Editing a minibinder against methionine sulfoxide reductase MsrA

A tryptophan sat among tyrosines and histidines at this site on peptide methionine sulfoxide reductase MsrA from the Terrabacteria group, an enzyme that repairs oxidized methionine. The binder was a helical protein of 69 residues. No binding was measured; every structure and outcome here is a computed prediction.

Target sequence: MATIYLAGGCFWGVEKYMSEVNGVLNAEAGYANGNTDSPTYGDVSSGRSGYTETVRVDYDSTVAPLPFLLDLFYKAIDPTSLNRQGNDVGTQYRSGIYYSDPADRAVIERSLAQLQEGYDKPIAVEARPLTSYTPAEEYHQDYLDKNPGGYCHISPGLFKDAAAAKPDASQLPTAGAGSQDTTTE

Starting binder: MTELERRMAEVRRRAARLNEEFLREQGIDPDNMTEEERQLYARYRSLAPFALFEEMGFSEEEKTAYVNQ

Co-folded model of the target and the binder:
Amino acid sequence: MATIYLAGGCFWGVEKYMSEVNGVLNAEAGYANGNTDSPTYGDVSSGRSGYTETVRVDYDSTVAPLPFLLDLFYKAIDPTSLNRQGNDVGTQYRSGIYYSDPADRAVIERSLAQLQEGYDKPIAVEARPLTSYTPAEEYHQDYLDKNPGGYCHISPGLFKDAAAAKPDASQLPTAGAGSQDTTTE
Amino acid sequence: MTELERRMAEVRRRAARLNEEFLREQGIDPDNMTEEERQLYARYRSLAPFALFEEMGFSEEEKTAYVNQ
Repeated sequence: MATIYLAGGCFWGVEKYMSEVNGVLNAEAGYANGNTDSPTYGDVSSGRSGYTETVRVDYDSTVAPLPFLLDLFYKAIDPTSLNRQGNDVGTQYRSGIYYSDPADRAVIERSLAQLQEGYDKPIAVEARPLTSYTPAEEYHQDYLDKNPGGYCHISPGLFKDAAAAKPDASQLPTAGAGSQDTTTE
Repeated sequence: MTELERRMAEVRRRAARLNEEFLREQGIDPDNMTEEERQLYARYRSLAPFALFEEMGFSEEEKTAYVNQ
């Protein structure tokens, strides 16, 4: 089991989107990388606490490797948008990838470098160590499951795409000796 | 009706009035919204109860009960 923290605007939509992905074991709405203790939704919504609305993603890396998760995540956001996604404007809605395992840094940097090749504008997704994290209040968890008509900046077709997605060969770690591609050649 | 149920019903009533006022103030026809209007209204409608929770002094347990119903 591995963990990554993804910030892509309102965490209701990002939580739901990541929860649809095969290999994601848990998605939790929370607040990351601010400069106060024990932030509440009100504190974060003010834009003054430095916190980002973030989703903690626990995943099985053998089913959903980190490069695969990141490629899906970029599809759910505008990765060139600075401090904004959809109708949500403010530093709490900035895009970011926060890691707690130092080994993930190189994977994330390669993923962002590859992403940049498809954009003329600078990628605005930050990549930083996780320095603080507080789970959001219970009423924010699984919000779109509890409230299907609730606000979401992510298009419905993307949820369907996430549920059907599978990593391609370039996103998988190299298997040990004796592994074979089961696809007929 | 329990006190929790009464308080939740009050949030629903106040939120409904706030939502109606928002539509009127924005000039949005609820029967013929553009996609931009639909998104704007969905955002407002989703956030209005949170403002009411603060105004009415809802506990964390009460907020959870409201969202989970």

In the starting model, the binder's second helix set F50 against target W12, Y41, Y139, H140 and Y143. Binder S46 and L47 also touched W12, and binder R43 formed a salt bridge with target D88. From the third helix, K63 and V67 rested on target Y139. All edits were made in the binder, each time on the best design so far.

In the E60K, V67L variant, the predicted interaction was weakened. Both edits lay in the third helix, where E60 had been near the like charge of target E137 and V67 had nestled against target Y139, Y143 and K146. Lysine should suit an acidic neighbor, whereas leucine might crowd a space that fitted valine, but no reliable placement emerged to separate the effects.

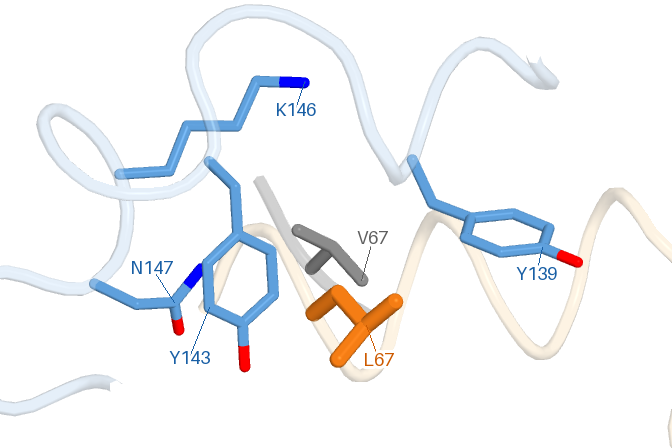
V67L beside target Y139, Y143, K146 and N147, with the old side chain gray, the new one orange and target residues blue. Each close-up shows one of several predicted models, with close polar atoms joined by dashes; the text goes by what most predictions agree on, which may be fewer bonds.

R43H with K63R was modeled next and appeared to impair binding. Histidine is shorter than arginine and mostly neutral, so it would probably give up the salt bridge to target D88, while arginine would put a broader group against target Y139. The binder's position was uncertain, leaving the cause open.

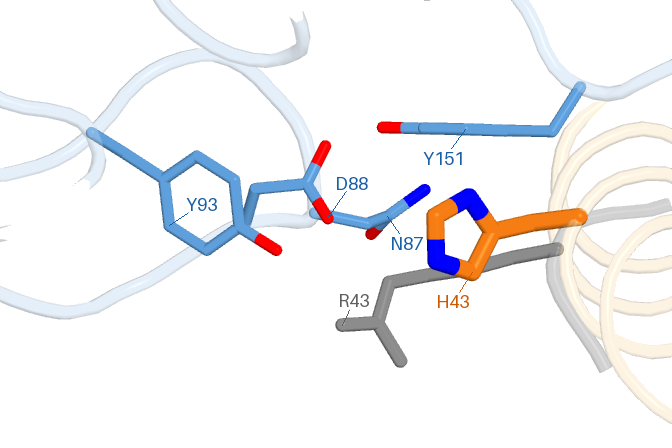
R43H, overlaid on the earlier pose, with target N87, D88, Y93 and Y151.

The pair E60K and K63F underperformed the starting design in the prediction. It reversed the charge near target E137 and replaced the flexible lysine on target Y139 with a rigid ring. No dependable complex resulted. Both variants containing E60K had fallen back, though each carried a second edit.

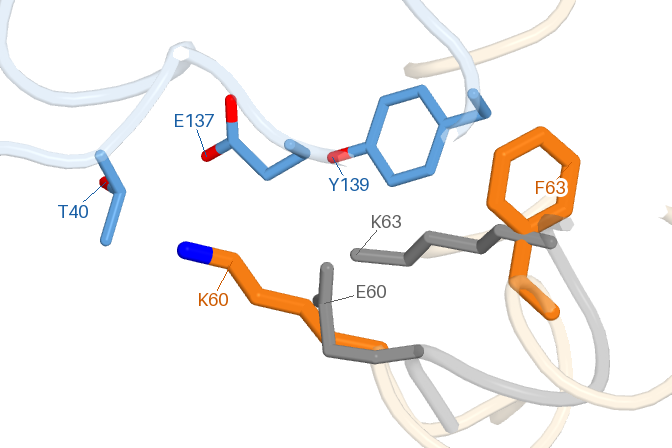
K63F and E60K, overlaid on the earlier pose, with target T40, E137 and Y139.

With K63R and T64N, the computed interaction was preserved. R63 kept the contact with target Y139 and added a hydrogen bond to it. Where T64 had only grazed the target, the amide of N64 hydrogen-bonded to E138 and the Y139 backbone. Binder R45, however, lost its bond to the target G149 backbone. The new bonds brought no net gain, and the starting design stayed.

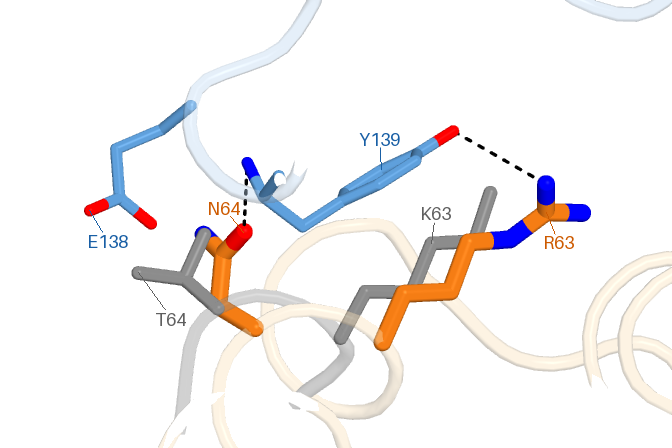
T64N and K63R with target E138 and Y139.

Modeling S46R together with V67L suggested impaired binding. S46, in the second helix, had lain against target W12 and hydrogen-bonded to the target Y151 backbone. Arginine may have been too large there, but the complex was unresolved, and V67L had already appeared in a weaker variant.

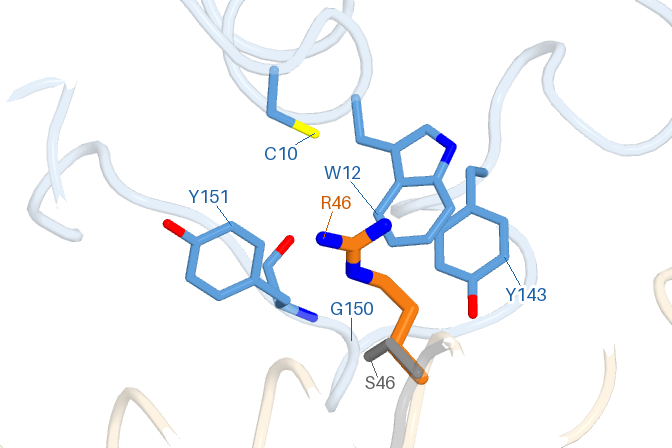
S46R, overlaid on the earlier pose, with target C10, W12, Y143, G150 and Y151.

R43V alone was predicted to underperform the starting design. Arginine had stretched along target N87 and Y151 to reach D88, and with valine the binder had no trustworthy placement. A short, nonpolar side chain presumably could not serve this polar loop.

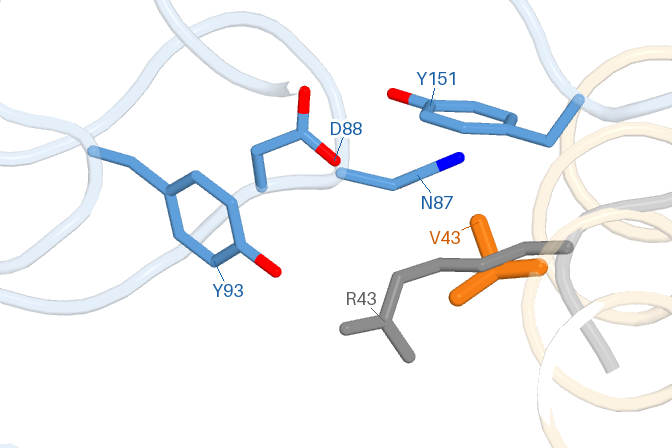
R43V with target N87, D88, Y93 and Y151.

In the A42I variant, the predicted interaction was strengthened. Alanine, in the second helix, had only brushed target Y151, whereas isoleucine settled against it, plausibly burying more nonpolar surface. Binder R43 also gained a hydrogen bond to the target N87 backbone. This became the best design so far.

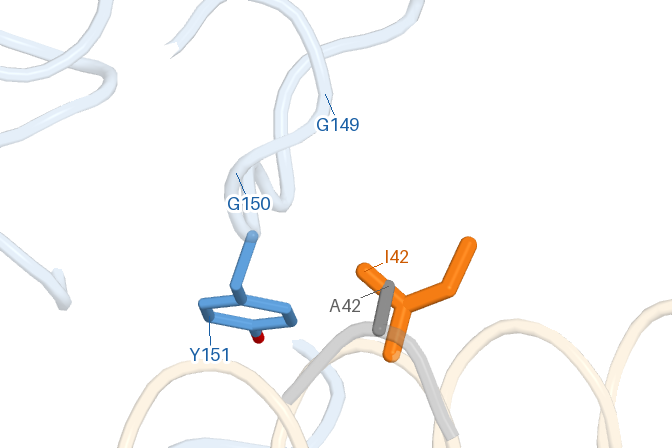
A42I with target G149, G150 and Y151.

S46D with K63Y appeared to impair modeled binding severely. The edits put a negative charge where serine had met target W12 and a bulky ring where lysine had met target Y139. Burying a carboxylate is costly and may have contributed, but without a credible complex neither edit could be singled out.

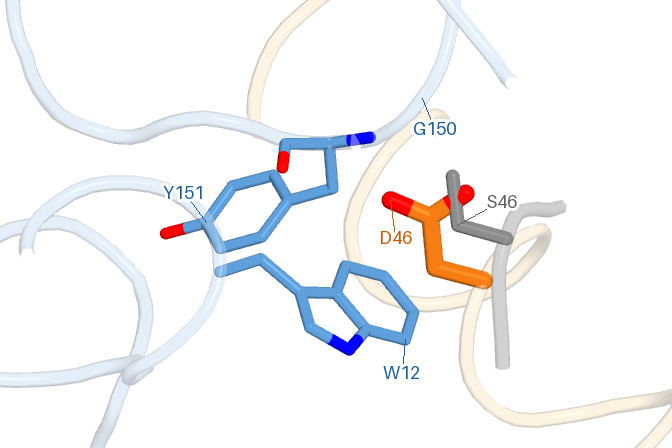
S46D, overlaid on the earlier pose, with target W12, G150 and Y151.

The combination of R43N and S46E fell far below the best design so far in the prediction. Asparagine removed the charge that had paired with target D88, and glutamate brought length and charge to the serine's place by target W12. Either could explain why the binder found no settled position.

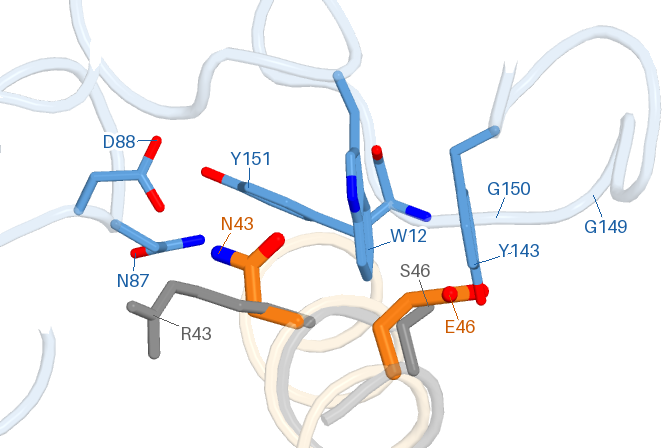
R43N and S46E, overlaid on the earlier pose, with target W12, N87, D88, Y143, G149, G150 and Y151.

With F50N and T64W, the computed interaction was greatly weakened, and the binder could not be placed reliably. A small polar amide would be a poor substitute for phenylalanine in the target's aromatic cluster. Tryptophan might also have crowded target E138 and Y139, so the loss could not be assigned to F50N alone.

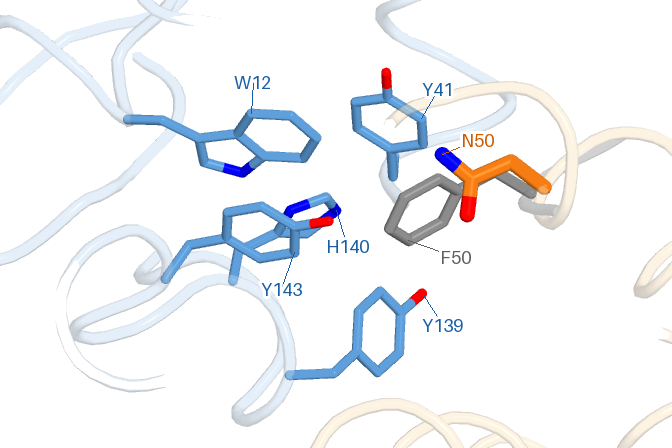
F50N, overlaid on the earlier pose, with target W12, Y41, Y139, H140 and Y143.

R43Y and E54D, both in the second helix, were modeled together and appeared to impair binding sharply. Tyrosine could not reproduce the salt bridge to target D88. E54 had no lasting target contact, though aspartate is less favorable in a helix. The uncertain complex did not distinguish these possibilities.

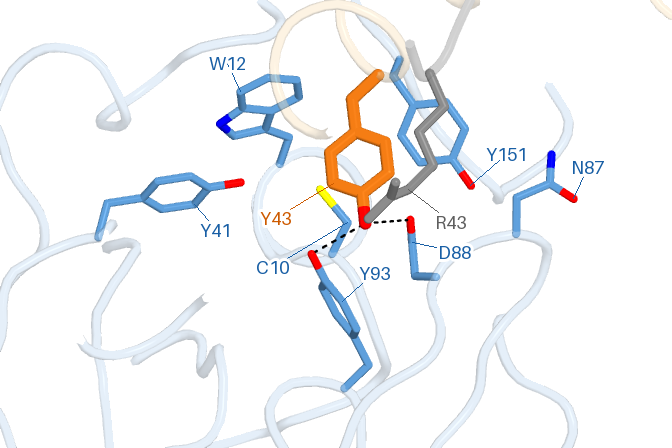
R43Y with target C10, W12, Y41, N87, D88, Y93 and Y151.

P49M was predicted to underperform the best design so far by a wide margin. The proline, in the second helix, had made no consistent target contact, and the methionine variant gave no dependable pose. The contacts did not explain the loss.

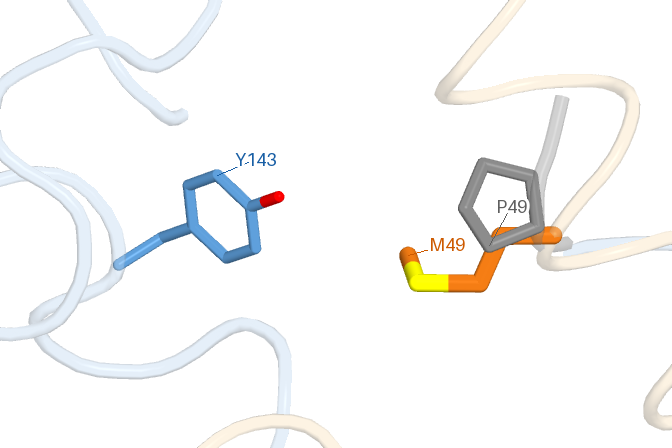
P49M with target Y143.

In the variant with R43H alone, the predicted interaction was preserved. Histidine still lay against target N87 and Y151 and exchanged the D88 salt bridge for a hydrogen bond, while the backbone of binder Q39 bonded to target N87. A polar link to D88 apparently sufficed without a full charge. The edit was not adopted at this point.

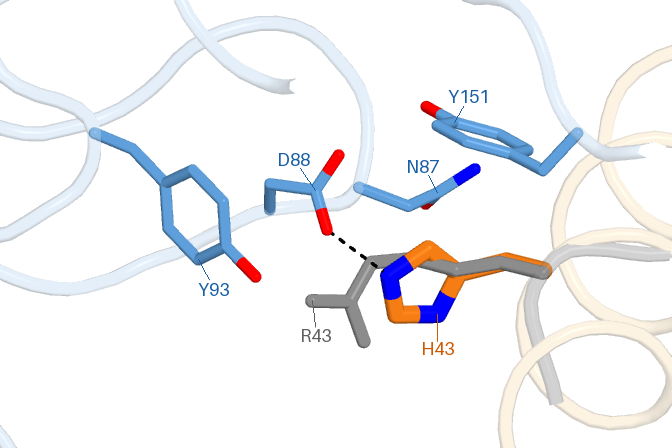
R43H with target N87, D88, Y93 and Y151.

E60N appeared to leave modeled binding about unchanged. The neutral amide removed the like-charge pairing with target E137 but only skimmed E137 and Y139. The repulsion had probably cost little, and E60 stayed.

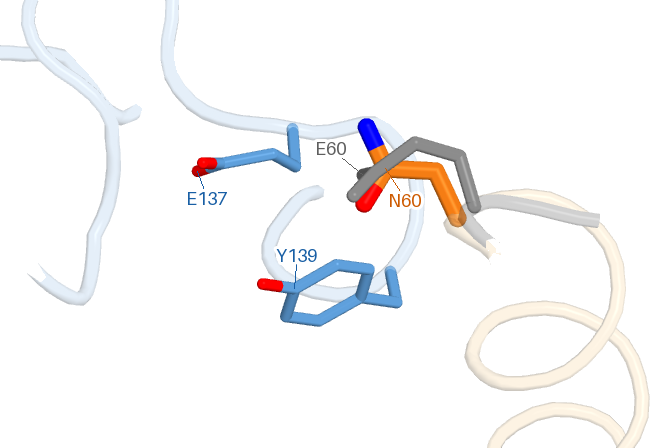
E60N with target E137 and Y139.

R43H with F53W far outperformed the best design so far in the prediction. H43 again hydrogen-bonded to target D88. F53, in the second helix, had made no persistent contact, but the larger tryptophan reached target Y139, and binder T64 came to rest against target E138. Since R43H alone had been neutral on the same background, the gain most likely came from W53. Both edits were carried forward.

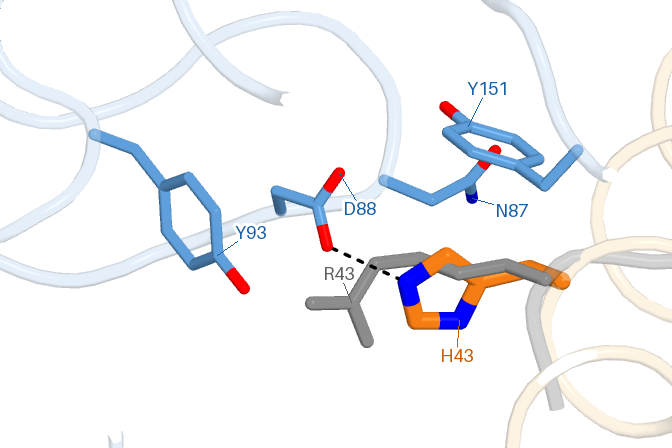
R43H with target N87, D88, Y93 and Y151.

In the I42A, K63R variant, the computed interaction was much weakened. Yet A42 still met target Y151, and R63 still met target Y139. Binder Q39 even gained a hydrogen bond to the target C152 backbone, and binder E60 moved against the like-charged target E137. These contacts offered no clear reason for so large a drop.

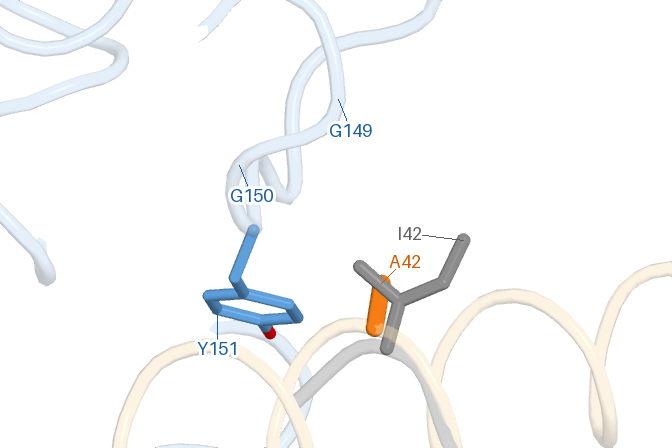
I42A with target G149, G150 and Y151.

S46G appeared to impair modeled binding severely. Serine had touched target W12 and bonded to the target Y151 backbone; glycine lost that bond and only grazed target W12 and Y143. Glycine also tends to loosen helices. Together with the larger replacements, all tried in pairs, this suggested a position suited to a small side chain that still fills its space.

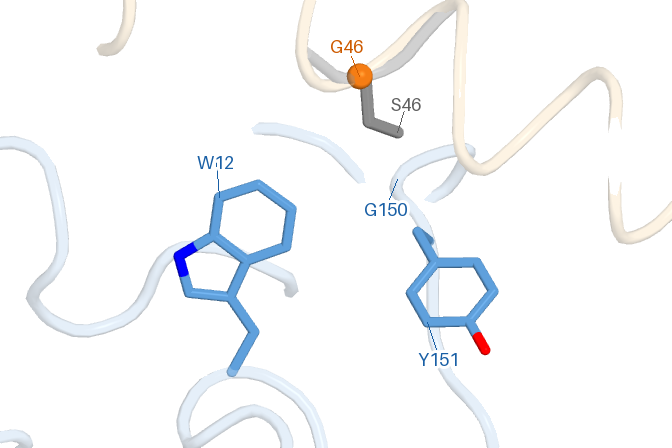
S46G with target W12, G150 and Y151.

I42A with P49M was predicted to outperform the best design so far. A42 kept contact with target Y151, and M49 lightly touched target Y143. Binder Q39 bonded to the target C152 backbone and leaned on target H153, while binder S46 lost its bond to the Y151 backbone. Each edit had earlier appeared in a much weaker variant, so their effects seemed to depend on the surrounding sequence, and neither could take the credit. Both were kept.

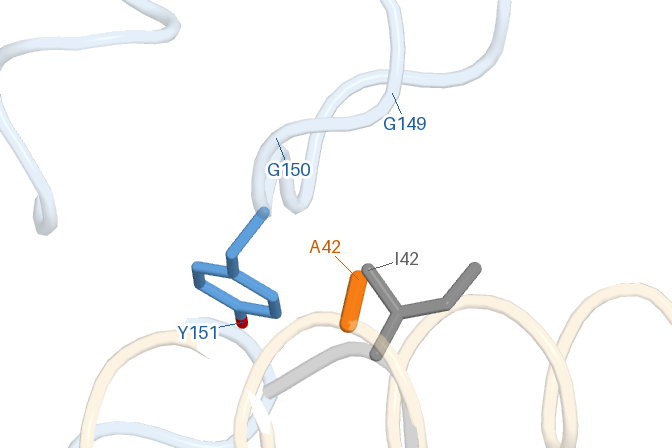
I42A with target G149, G150 and Y151.

That variant was the best overall, with a confidently modeled interface and predicted binding far better than at the start. It carried R43H, P49M and F53W, with position 42 back at alanine.

Final binder: MTELERRMAEVRRRAARLNEEFLREQGIDPDNMTEEERQLYAHYRSLAMFALWEEMGFSEEEKTAYVNQ

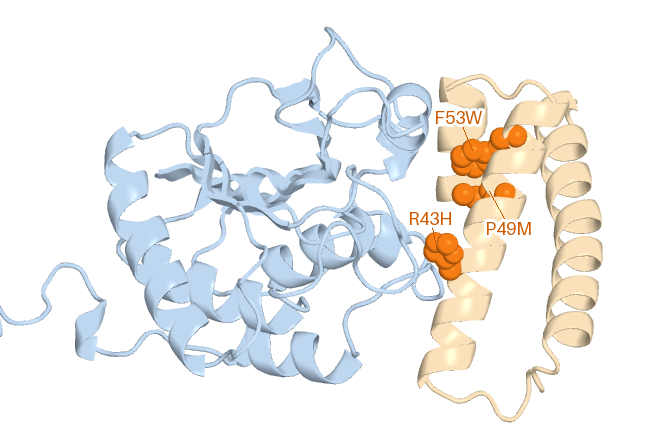
The final complex, with the target pale blue, the binder pale orange and side chains that differ from the start as orange spheres.

The predictions favored aromatic side chains against this target's aromatic cluster: binder F50 among target W12, Y41, Y139 and H140, and W53 reaching target Y139. They favored serine at binder 46 beside target W12, and a side chain at 43 able to bond to target D88, either arginine or histidine. Binder K63, T64 and V67 covered the target's E138 to K146 stretch, while Q39 and R45 bonded to the backbone of its G149 to C152 loop. Alanine or isoleucine at binder 42 could meet target Y151, but the better choice there, as at 49, depended on context.

The predictions argued against valine at binder 43 and glycine at 46. On the weaker evidence of paired edits, they also disfavored large or charged residues at 46, asparagine or tyrosine at 43, asparagine at 50, rings at 63 and leucine at 67. Removing the like charge near target E137 or adding hydrogen bonds around E138 brought no predicted gain.